# Swapping side chains on a nanobody against an archaeal MoaD/ThiS protein

The surface this nanobody covers is a patch of strands and neighbouring loops, where aliphatic and aromatic side chains mix with charged groups and exposed backbone. It belongs to a MoaD/ThiS family protein from Archaea.

The target sequence is: MHIEVLCFGPLAEALGWRNRQVILPDAARIIDLVSQLGIEVWNTAGLAFAINGEMATSDSILTEGMEVALLPPLSGG

The starting nanobody is: QVQLVESGGGLVQVGGSLRLSCVVSGSVSNILYWGWYRQAPGKRREMVADILYNGGTDYAGSVKGRFTISRDNAKKTSYLQMNNVKPEDTGVYYCRLLSRGSYWGQGTQVTVSS

Predicted structure:
């Protein structure tokens, strides 16, 4: 399935892109997206998620055409 | 129905200042993100500044220290304060909103003249 992924702030700098279409297996969850992108360290640091503009959790199930925003934590102040 | 309207663009001299505004019309809840992007002729659209729901801001390296993004929740508005503008700041500036969807404005032209 195809998922539109949005990245912001220091996460976007670390990944080198701000938006990208990502292909995931059917019934994948946000945590599976995190693993495929190799950003597990960000998740432990407090990465937040939104699906189609609404807050979500890493356990949320993804479906075709969803937009997932990866919202980095507030750094250092 | 959600619409974003940019304003405040125009002609500005090198070293000058300009403030862009983006106003949301329609019903929005829990705005997660405001972003300002720009597109110069022959270039891809690039992020200039953004602000997240938690107050975190980020800036493109080329504008850091010169531009400031802000928001006014009561007015459903984001601002981009552009100081000490340079010729490379010329382009069409777009605002972006993330709130139960991802929305873009129509763009406002900024032209920096010497």
């Amino acid at each position: 399935m195809h998922i539109e992924v949005l990245c912001f702030g220091p996460l976007a700098e670390a990944l080198g892109w701000r938006n990208r279409q990502v292909i995931l297996p059917d019934a994948a969850r946000i945590i599976d997206l995190v693993s495929q992108l190799g950003i597990e360290v960000w998740n432990t640091a407090g990465l937040a998620f939104a699906i189609n503009g609404e807050m979500a959790t890493s356990d949320s199930i993804l479906t075709e055409g969803m937009e997932v925003a990866l919202l980095p934590p507030l750094s250092g102040g | 129905q959600v619409q974003l309207v940019e304003s405040g663009g125009g002609l500005v001299q090198v070293g000058g200042s300009l403030r862009l505004s983006c106003v949301v019309s329609g019903s929005v809840s829990n705005i997660l993100y405001w972003g300002w992007y720009r597109q110069a002729p022959g270039k891809r659209r690039e992020m200039v500044a953004d602000i997240l729901y938690n107050g975190g801001t980020d800036y493109a390296g080329s504008v850091k220290g010169r531009f400031t993004i802000s928001r006014d929740n009561a007015k459903k508005t984001s601002y981009l304060q552009m100081n000490n503008v340079k010729p490379e700041d010329t382009g069409v500036y777009y605002c972006r909103l993330l709130s139960r969807g991802s929305y873009w404005g129509q763009g406002t032209q900024v032209t920096v003249s010497s």

All structures and binding effects here are computed, not measured. Residues are numbered sequentially along each chain, not by an antibody scheme. Each round edits the running best, and CDR1 to CDR3 are the nanobody's binding loops.

## Round 1: p.Ser29Gly

What happens when the binder's Ser29, a CDR1 residue with no lasting target contact, becomes glycine? The design ranks higher and becomes the running best.

Gly29 makes no steady contact either. Elsewhere, the target's Glu54 gains a contact with binder Leu32 and loses its salt bridge to binder Arg100. Glycine may let the loop settle differently, but the contacts offer no clear explanation.

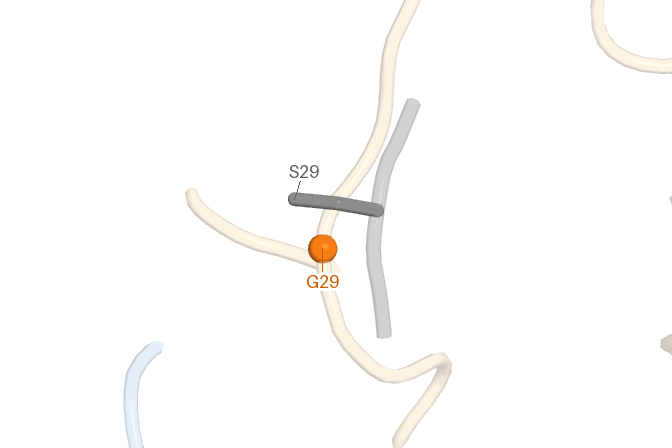
The p.Ser29Gly site, with the old side chain in gray and the new residue in orange; target residues, blue in close-ups, are too distant to appear. Each close-up shows one of several predicted models, with close polar atoms joined by dashes; the text goes by what most predictions agree on, which may be fewer bonds.

## Round 2: p.Asn54Leu

In CDR2, Asn54 hydrogen-bonds to the backbone of target Pro72 and rests against Leu74. How does leucine fare here? The swap is expected to reduce affinity, so Asn54 stays.

The variant cannot be placed reliably on the target. Leucine suits nonpolar neighbours, but its side chain cannot form a hydrogen bond, which is the likely cost.

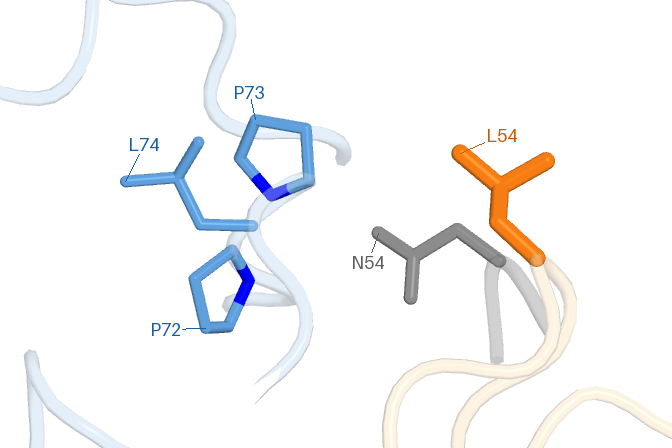
The p.Asn54Leu swap beside target Pro72, Pro73 and Leu74.

## Round 3: p.Tyr53Arg

CDR2's Tyr53 lies against the target's Ala48 and Leu71, both on strands. What does arginine do in its place? It ranks far lower and is dropped.

No dependable binding arrangement emerges. An aromatic ring probably covers this nonpolar patch better than a flexible chain with a charged tip that prefers water.

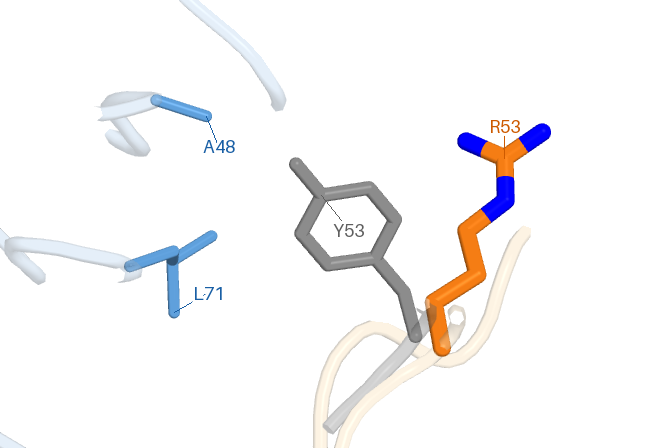
The p.Tyr53Arg variant, overlaid on the earlier design's pose, with target Ala48 and Leu71.

## Round 4: p.Asp50Ala + p.Asp58Asn

In CDR2, Asp50 grazes target Phe8 and Arg18. Binder Asp58 touches target Gly9 and forms a salt bridge with Arg18, though it also sits near the like-charged Glu13. What if they become alanine and asparagine, respectively? The pair is expected to hurt badly, and both aspartates remain.

The modelled complex is too uncertain to read. Losing the attraction to Arg18 plausibly outweighs any relief near Glu13, although the two swaps cannot be judged separately.

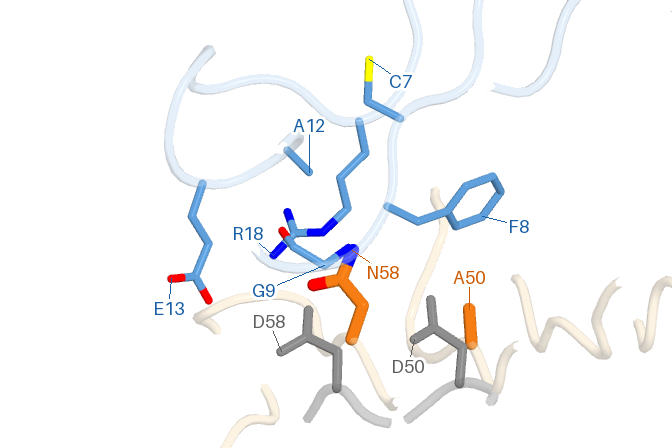
The p.Asp50Ala + p.Asp58Asn swaps, with target residues including Phe8, Gly9, Glu13 and Arg18.

## Round 5: p.Gly101Ser

Gly101 in CDR3 shares a backbone hydrogen bond with target Asn52. What comes of giving it serine's small side chain? The design ranks far lower, so glycine is retained.

The prediction does not settle on a trustworthy fit. The loop may need a backbone shape, or a close approach, that comes easily only to glycine.

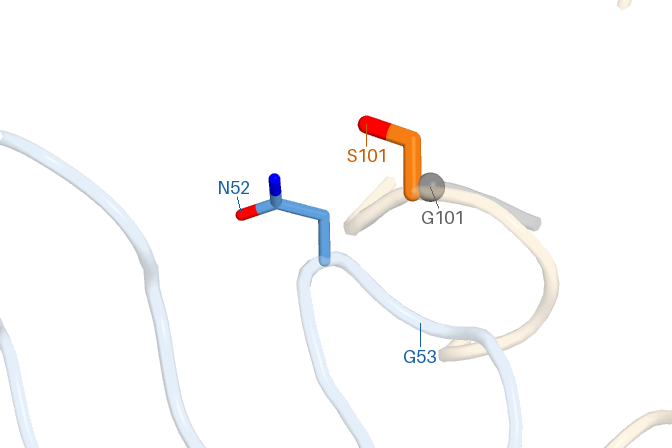
The p.Gly101Ser variant, superimposed on the earlier design's pose, near target Asn52 and Gly53.

## Round 6: p.Arg100Lys

CDR3's Arg100 leans on target Glu54, while its backbone hydrogen-bonds to that of target Gly53. Does lysine change anything? Predicted affinity is about the same, and the running best stands.

Lys100 keeps both contacts, as a similarly long, positive residue might. Binder Asp58 is no longer close to target Glu13, with no evident benefit.

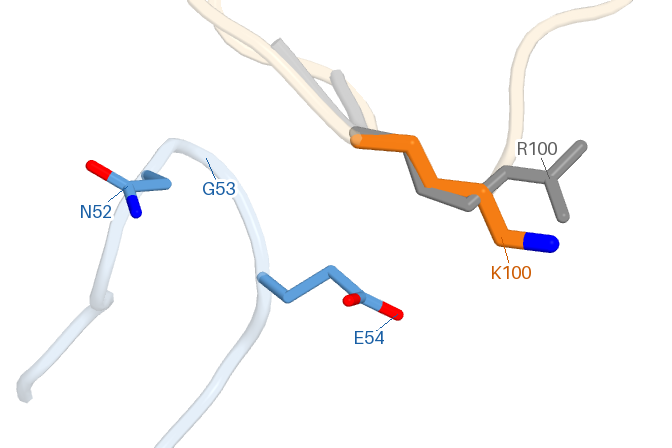
The p.Arg100Lys swap next to target Asn52, Gly53 and Glu54.

## Round 7: p.Arg100Gly

What if the same arginine becomes glycine, removing the side chain that meets target Glu54? This is expected to enhance affinity, and Gly100 is carried forward.

The Glu54 contact goes, the backbone bond to target Gly53 survives, and binder Arg96 picks up a contact with target Leu6. With lysine neutral and glycine favorable, the position seems to contribute through its backbone, perhaps more comfortably without a long side chain.

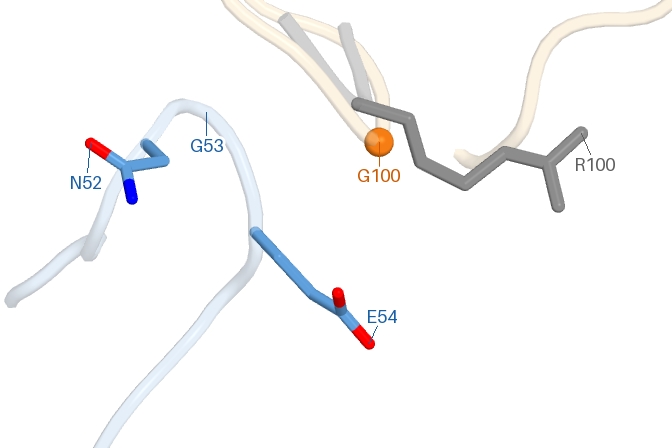
The p.Arg100Gly swap with target Asn52, Gly53 and Glu54.

## Round 8: p.Asn54His + p.Gly56Ala

Back in CDR2, Asn54 still bonds to the backbone of target Pro72 and touches Leu74, which binder Gly56 only brushes. How do histidine at 54 and alanine at 56 perform together? They rank higher, and both join the running best.

His54 hydrogen-bonds to the backbones of Pro72 and Leu74 and lies against target Pro73 and Leu74. Ala56 remains a marginal contact. Histidine offers a flat ring along with the hydrogen bonding that leucine lacks, which may explain the gain, but neither swap is tested alone.

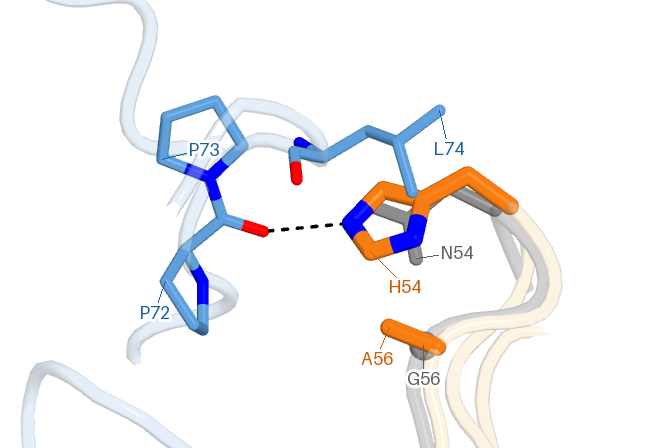
The p.Asn54His + p.Gly56Ala swaps alongside target Pro72, Pro73 and Leu74.

## Round 9: p.Gly101Leu

In the running best, Gly101 only skims target Asn52 and Gly53. What does a hydrophobic leucine make of that spot? It is expected to reduce affinity sharply and is set aside.

There is no reliable picture of its contacts. Since small, polar serine also fares poorly, the trouble probably lies in losing glycine itself.

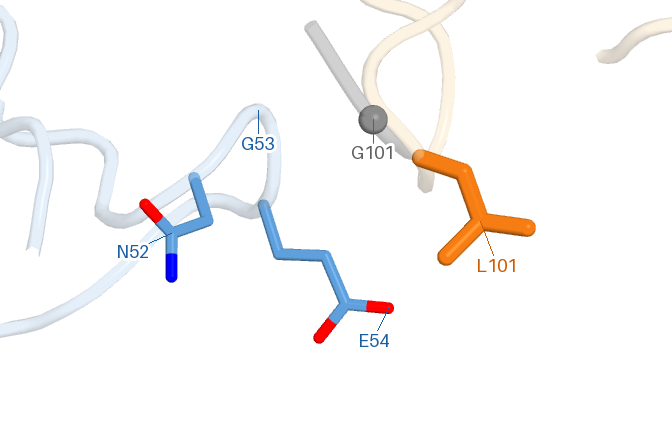
The p.Gly101Leu swap near target Asn52, Gly53 and Glu54.

## Round 10: p.Leu52Trp

Leu52 of CDR2 nestles against target Phe8 and Pro72. How does the much larger tryptophan compare? It ranks far lower, leaving leucine in place.

The binder's position becomes uncertain. Tryptophan can pair well with phenylalanine and proline, but its rigid double ring may be the wrong shape for this space.

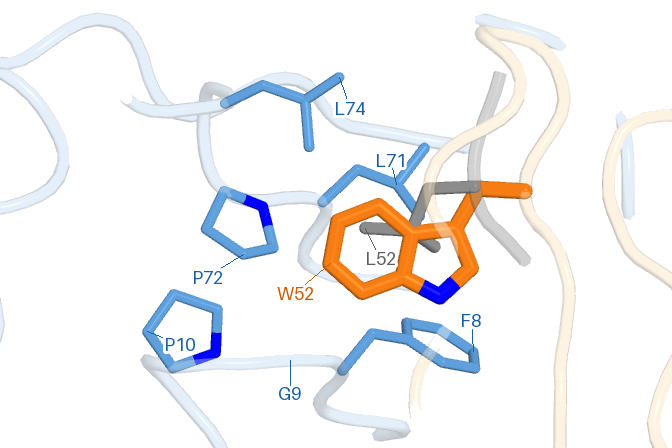
The p.Leu52Trp swap among target residues including Phe8, Leu71 and Pro72.

## Round 11: p.Leu52Ile

And what about isoleucine, the same size as the leucine that meets target Phe8 and Pro72? The swap is expected to hurt greatly and is not kept.

Ile52 holds both contacts and adds target Leu71, while binder Tyr53 gains target Ala48, so the contacts do not explain the drop. Branching next to the backbone may strain the fit. Together with tryptophan, this suggests that leucine's particular shape matters.

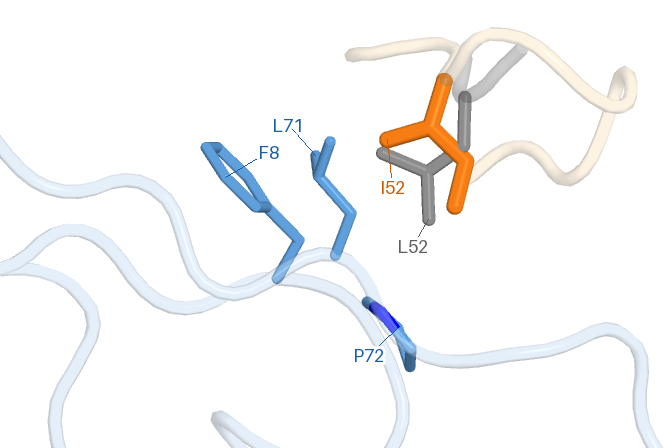
The p.Leu52Ile swap with target Phe8, Leu71 and Pro72.

## Round 12: p.Tyr53Lys

The binder's Tyr53 currently rests on target Leu71. What follows when it becomes lysine? The variant ranks far lower, and tyrosine stays.

As with arginine, no convincing complex is predicted. Both swaps trade a ring for a positive charge, which is probably costly beside a nonpolar surface.

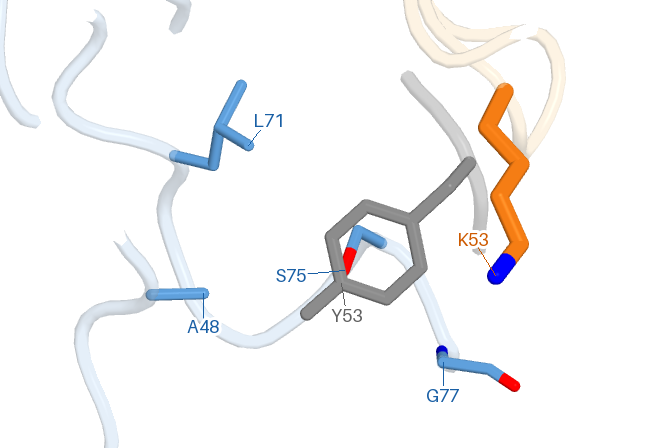
The p.Tyr53Lys swap with target Ala48, Leu71, Ser75 and Gly77.

## Round 13: p.Gly101Asn + p.Ser102Asp

In CDR3, Gly101 lightly touches target Asn52 and Gly53, and binder Ser102 hydrogen-bonds to target Glu67. What is the effect of asparagine at 101 with aspartate at 102? Together they are expected to reduce affinity steeply, so neither is adopted.

Asn101 keeps the faint contacts, and binder Tyr53 gains target Ala48. Asp102 sits against Glu67, replacing a hydrogen bond with neighbouring negative charges. Repulsion, the loss of glycine or both could be responsible.

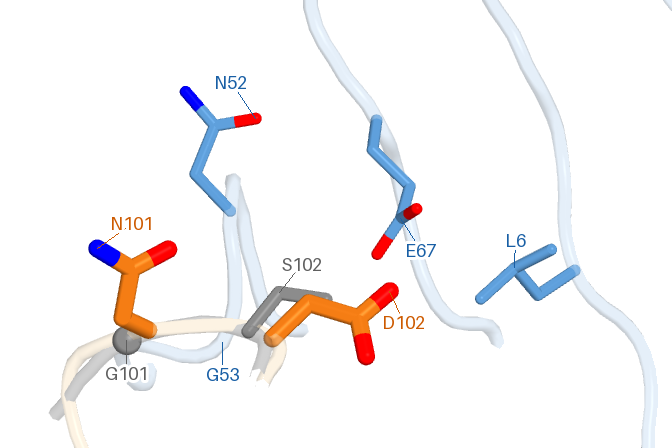
The p.Gly101Asn + p.Ser102Asp swaps with target Leu6, Asn52, Gly53 and Glu67.

## Round 14: p.Gly101Arg

How does a long, positive arginine do where binder Gly101 brushes target Asn52 and Gly53? It ranks far lower, and the running best is unchanged.

Its placement on the target is unresolved. Polar, hydrophobic and charged replacements all come out poorly, strengthening the inference that this loop needs glycine's flexibility or small size.

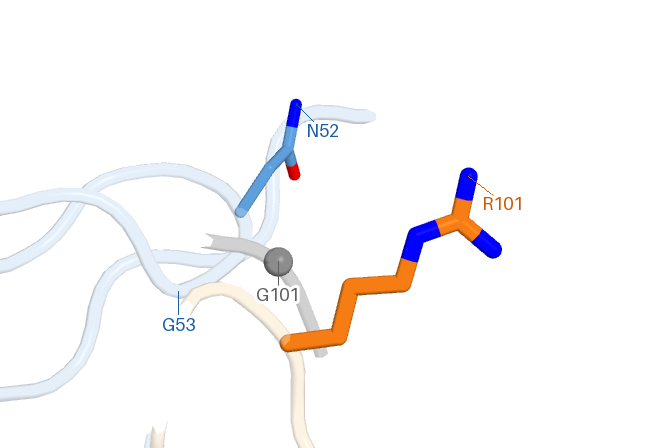
The p.Gly101Arg swap beside target Asn52 and Gly53.

## Round 15: p.Ala56Leu

CDR2's Ala56 just reaches target Leu74. Does extending it to leucine matter? The ranking is essentially level, so alanine is kept.

Leu56 makes fuller contact with Leu74, yet brings no predicted gain. The position may be too peripheral for extra packing to count.

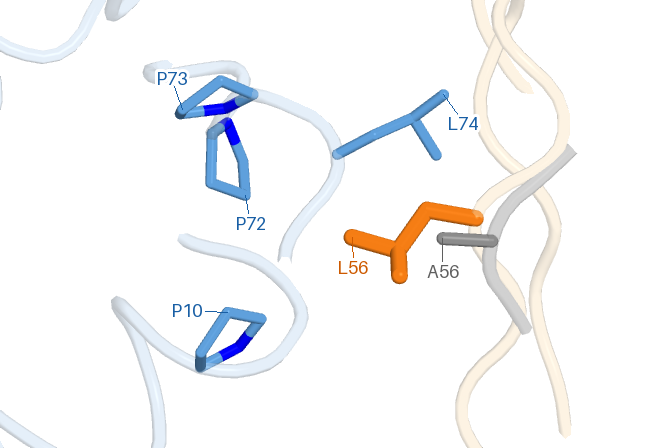
The p.Ala56Leu swap with target Pro10, Pro72, Pro73 and Leu74.

## Round 16: p.Ser99Ala

Ser99 in CDR3 makes only glancing contact with target Gly53. What happens when alanine removes its hydroxyl? The swap is expected to help and enters the running best.

Ala99 touches Gly53 just as lightly, so the contacts leave the gain unexplained. A subtle change in the loop's preferred shape is one possibility.

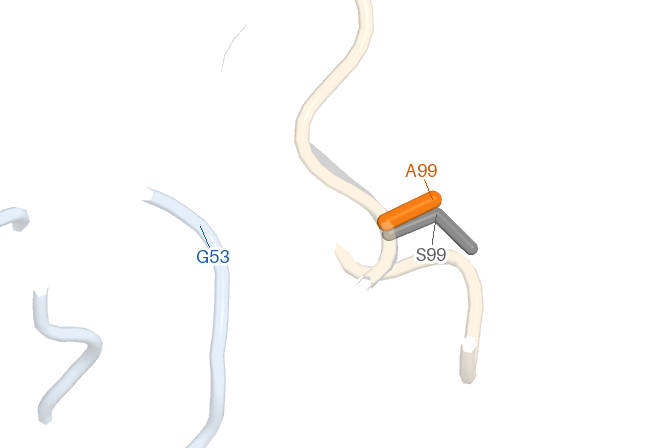
The p.Ser99Ala swap near target Gly53.

## Round 17: p.Tyr33Glu

Tyr33 in CDR1 sits against the ring of target Phe8. How does glutamate serve there? The design ranks lower, and Tyr33 is retained.

Glu33 still contacts Phe8, and binder Gly101 regains its backbone bond to target Asn52. Even so, a carboxylate is probably a poorer partner for phenylalanine than another aromatic ring.

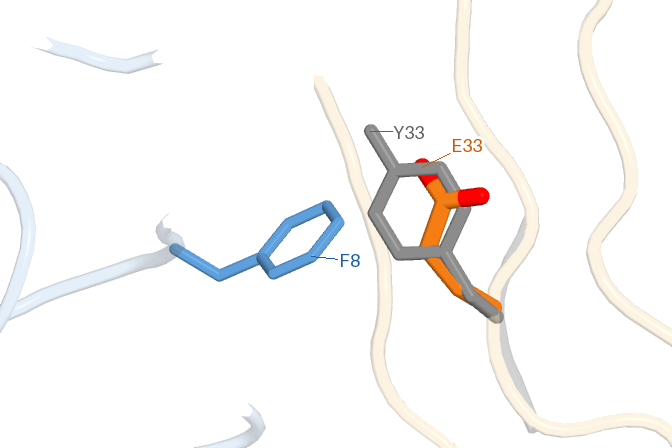
The p.Tyr33Glu swap against target Phe8.

## The resulting design

The overall best comes from round 16 and carries p.Ser29Gly + p.Asn54His + p.Gly56Ala + p.Ser99Ala + p.Arg100Gly. It ranks far higher than the starting nanobody, and its interface is predicted with confidence.

Its sequence is: QVQLVESGGGLVQVGGSLRLSCVVSGSVGNILYWGWYRQAPGKRREMVADILYHGATDYAGSVKGRFTISRDNAKKTSYLQMNNVKPEDTGVYYCRLLAGGSYWGQGTQVTVSS

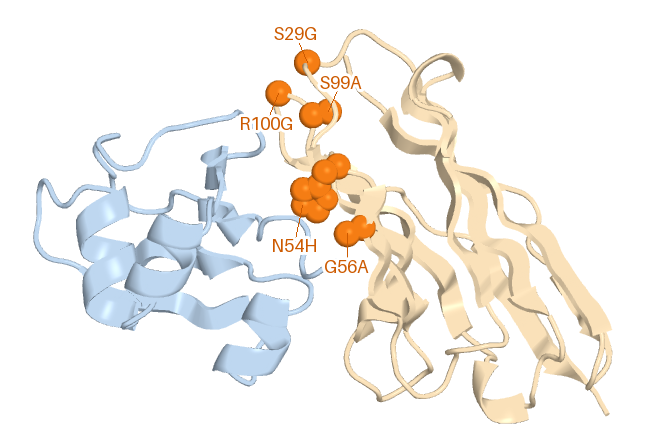
The whole final complex, with the target in pale blue, the binder in pale orange and side chains that differ from the start as orange spheres.

## What this target wants from a binder

The predictions favor a closely fitted nonpolar centre: aromatic Tyr33 on target Phe8, Leu52 against target Phe8 and Pro72, and aromatic Tyr53 over target Ala48 and Leu71. Binder Leu32 and Leu98 add packing, though neither is varied.

Around that centre, they favor matched polar groups. Binder position 54 does best with a side chain able to bond to the backbone of target Pro72, with histidine preferred when accompanied by Ala56. The binder's Asp50 and Asp58 are best kept as a pair, the latter bridging to target Arg18. Target Glu67 is met by the binder's Ser102 hydroxyl and Arg96 charge.

Where CDR3 passes target Asn52 and Gly53, small residues come out ahead: Ala99, Gly100 with its backbone hydrogen bond, and especially Gly101. Glycine is also favored at binder position 29, away from direct contact.

The changes predicted to hurt are charges at binder positions 33 and 53, a larger or differently branched residue at 52, leucine at 54, neutralizing both aspartates, and every side chain tried at 101. An acid at 102 is suspect too, although it is never tested alone.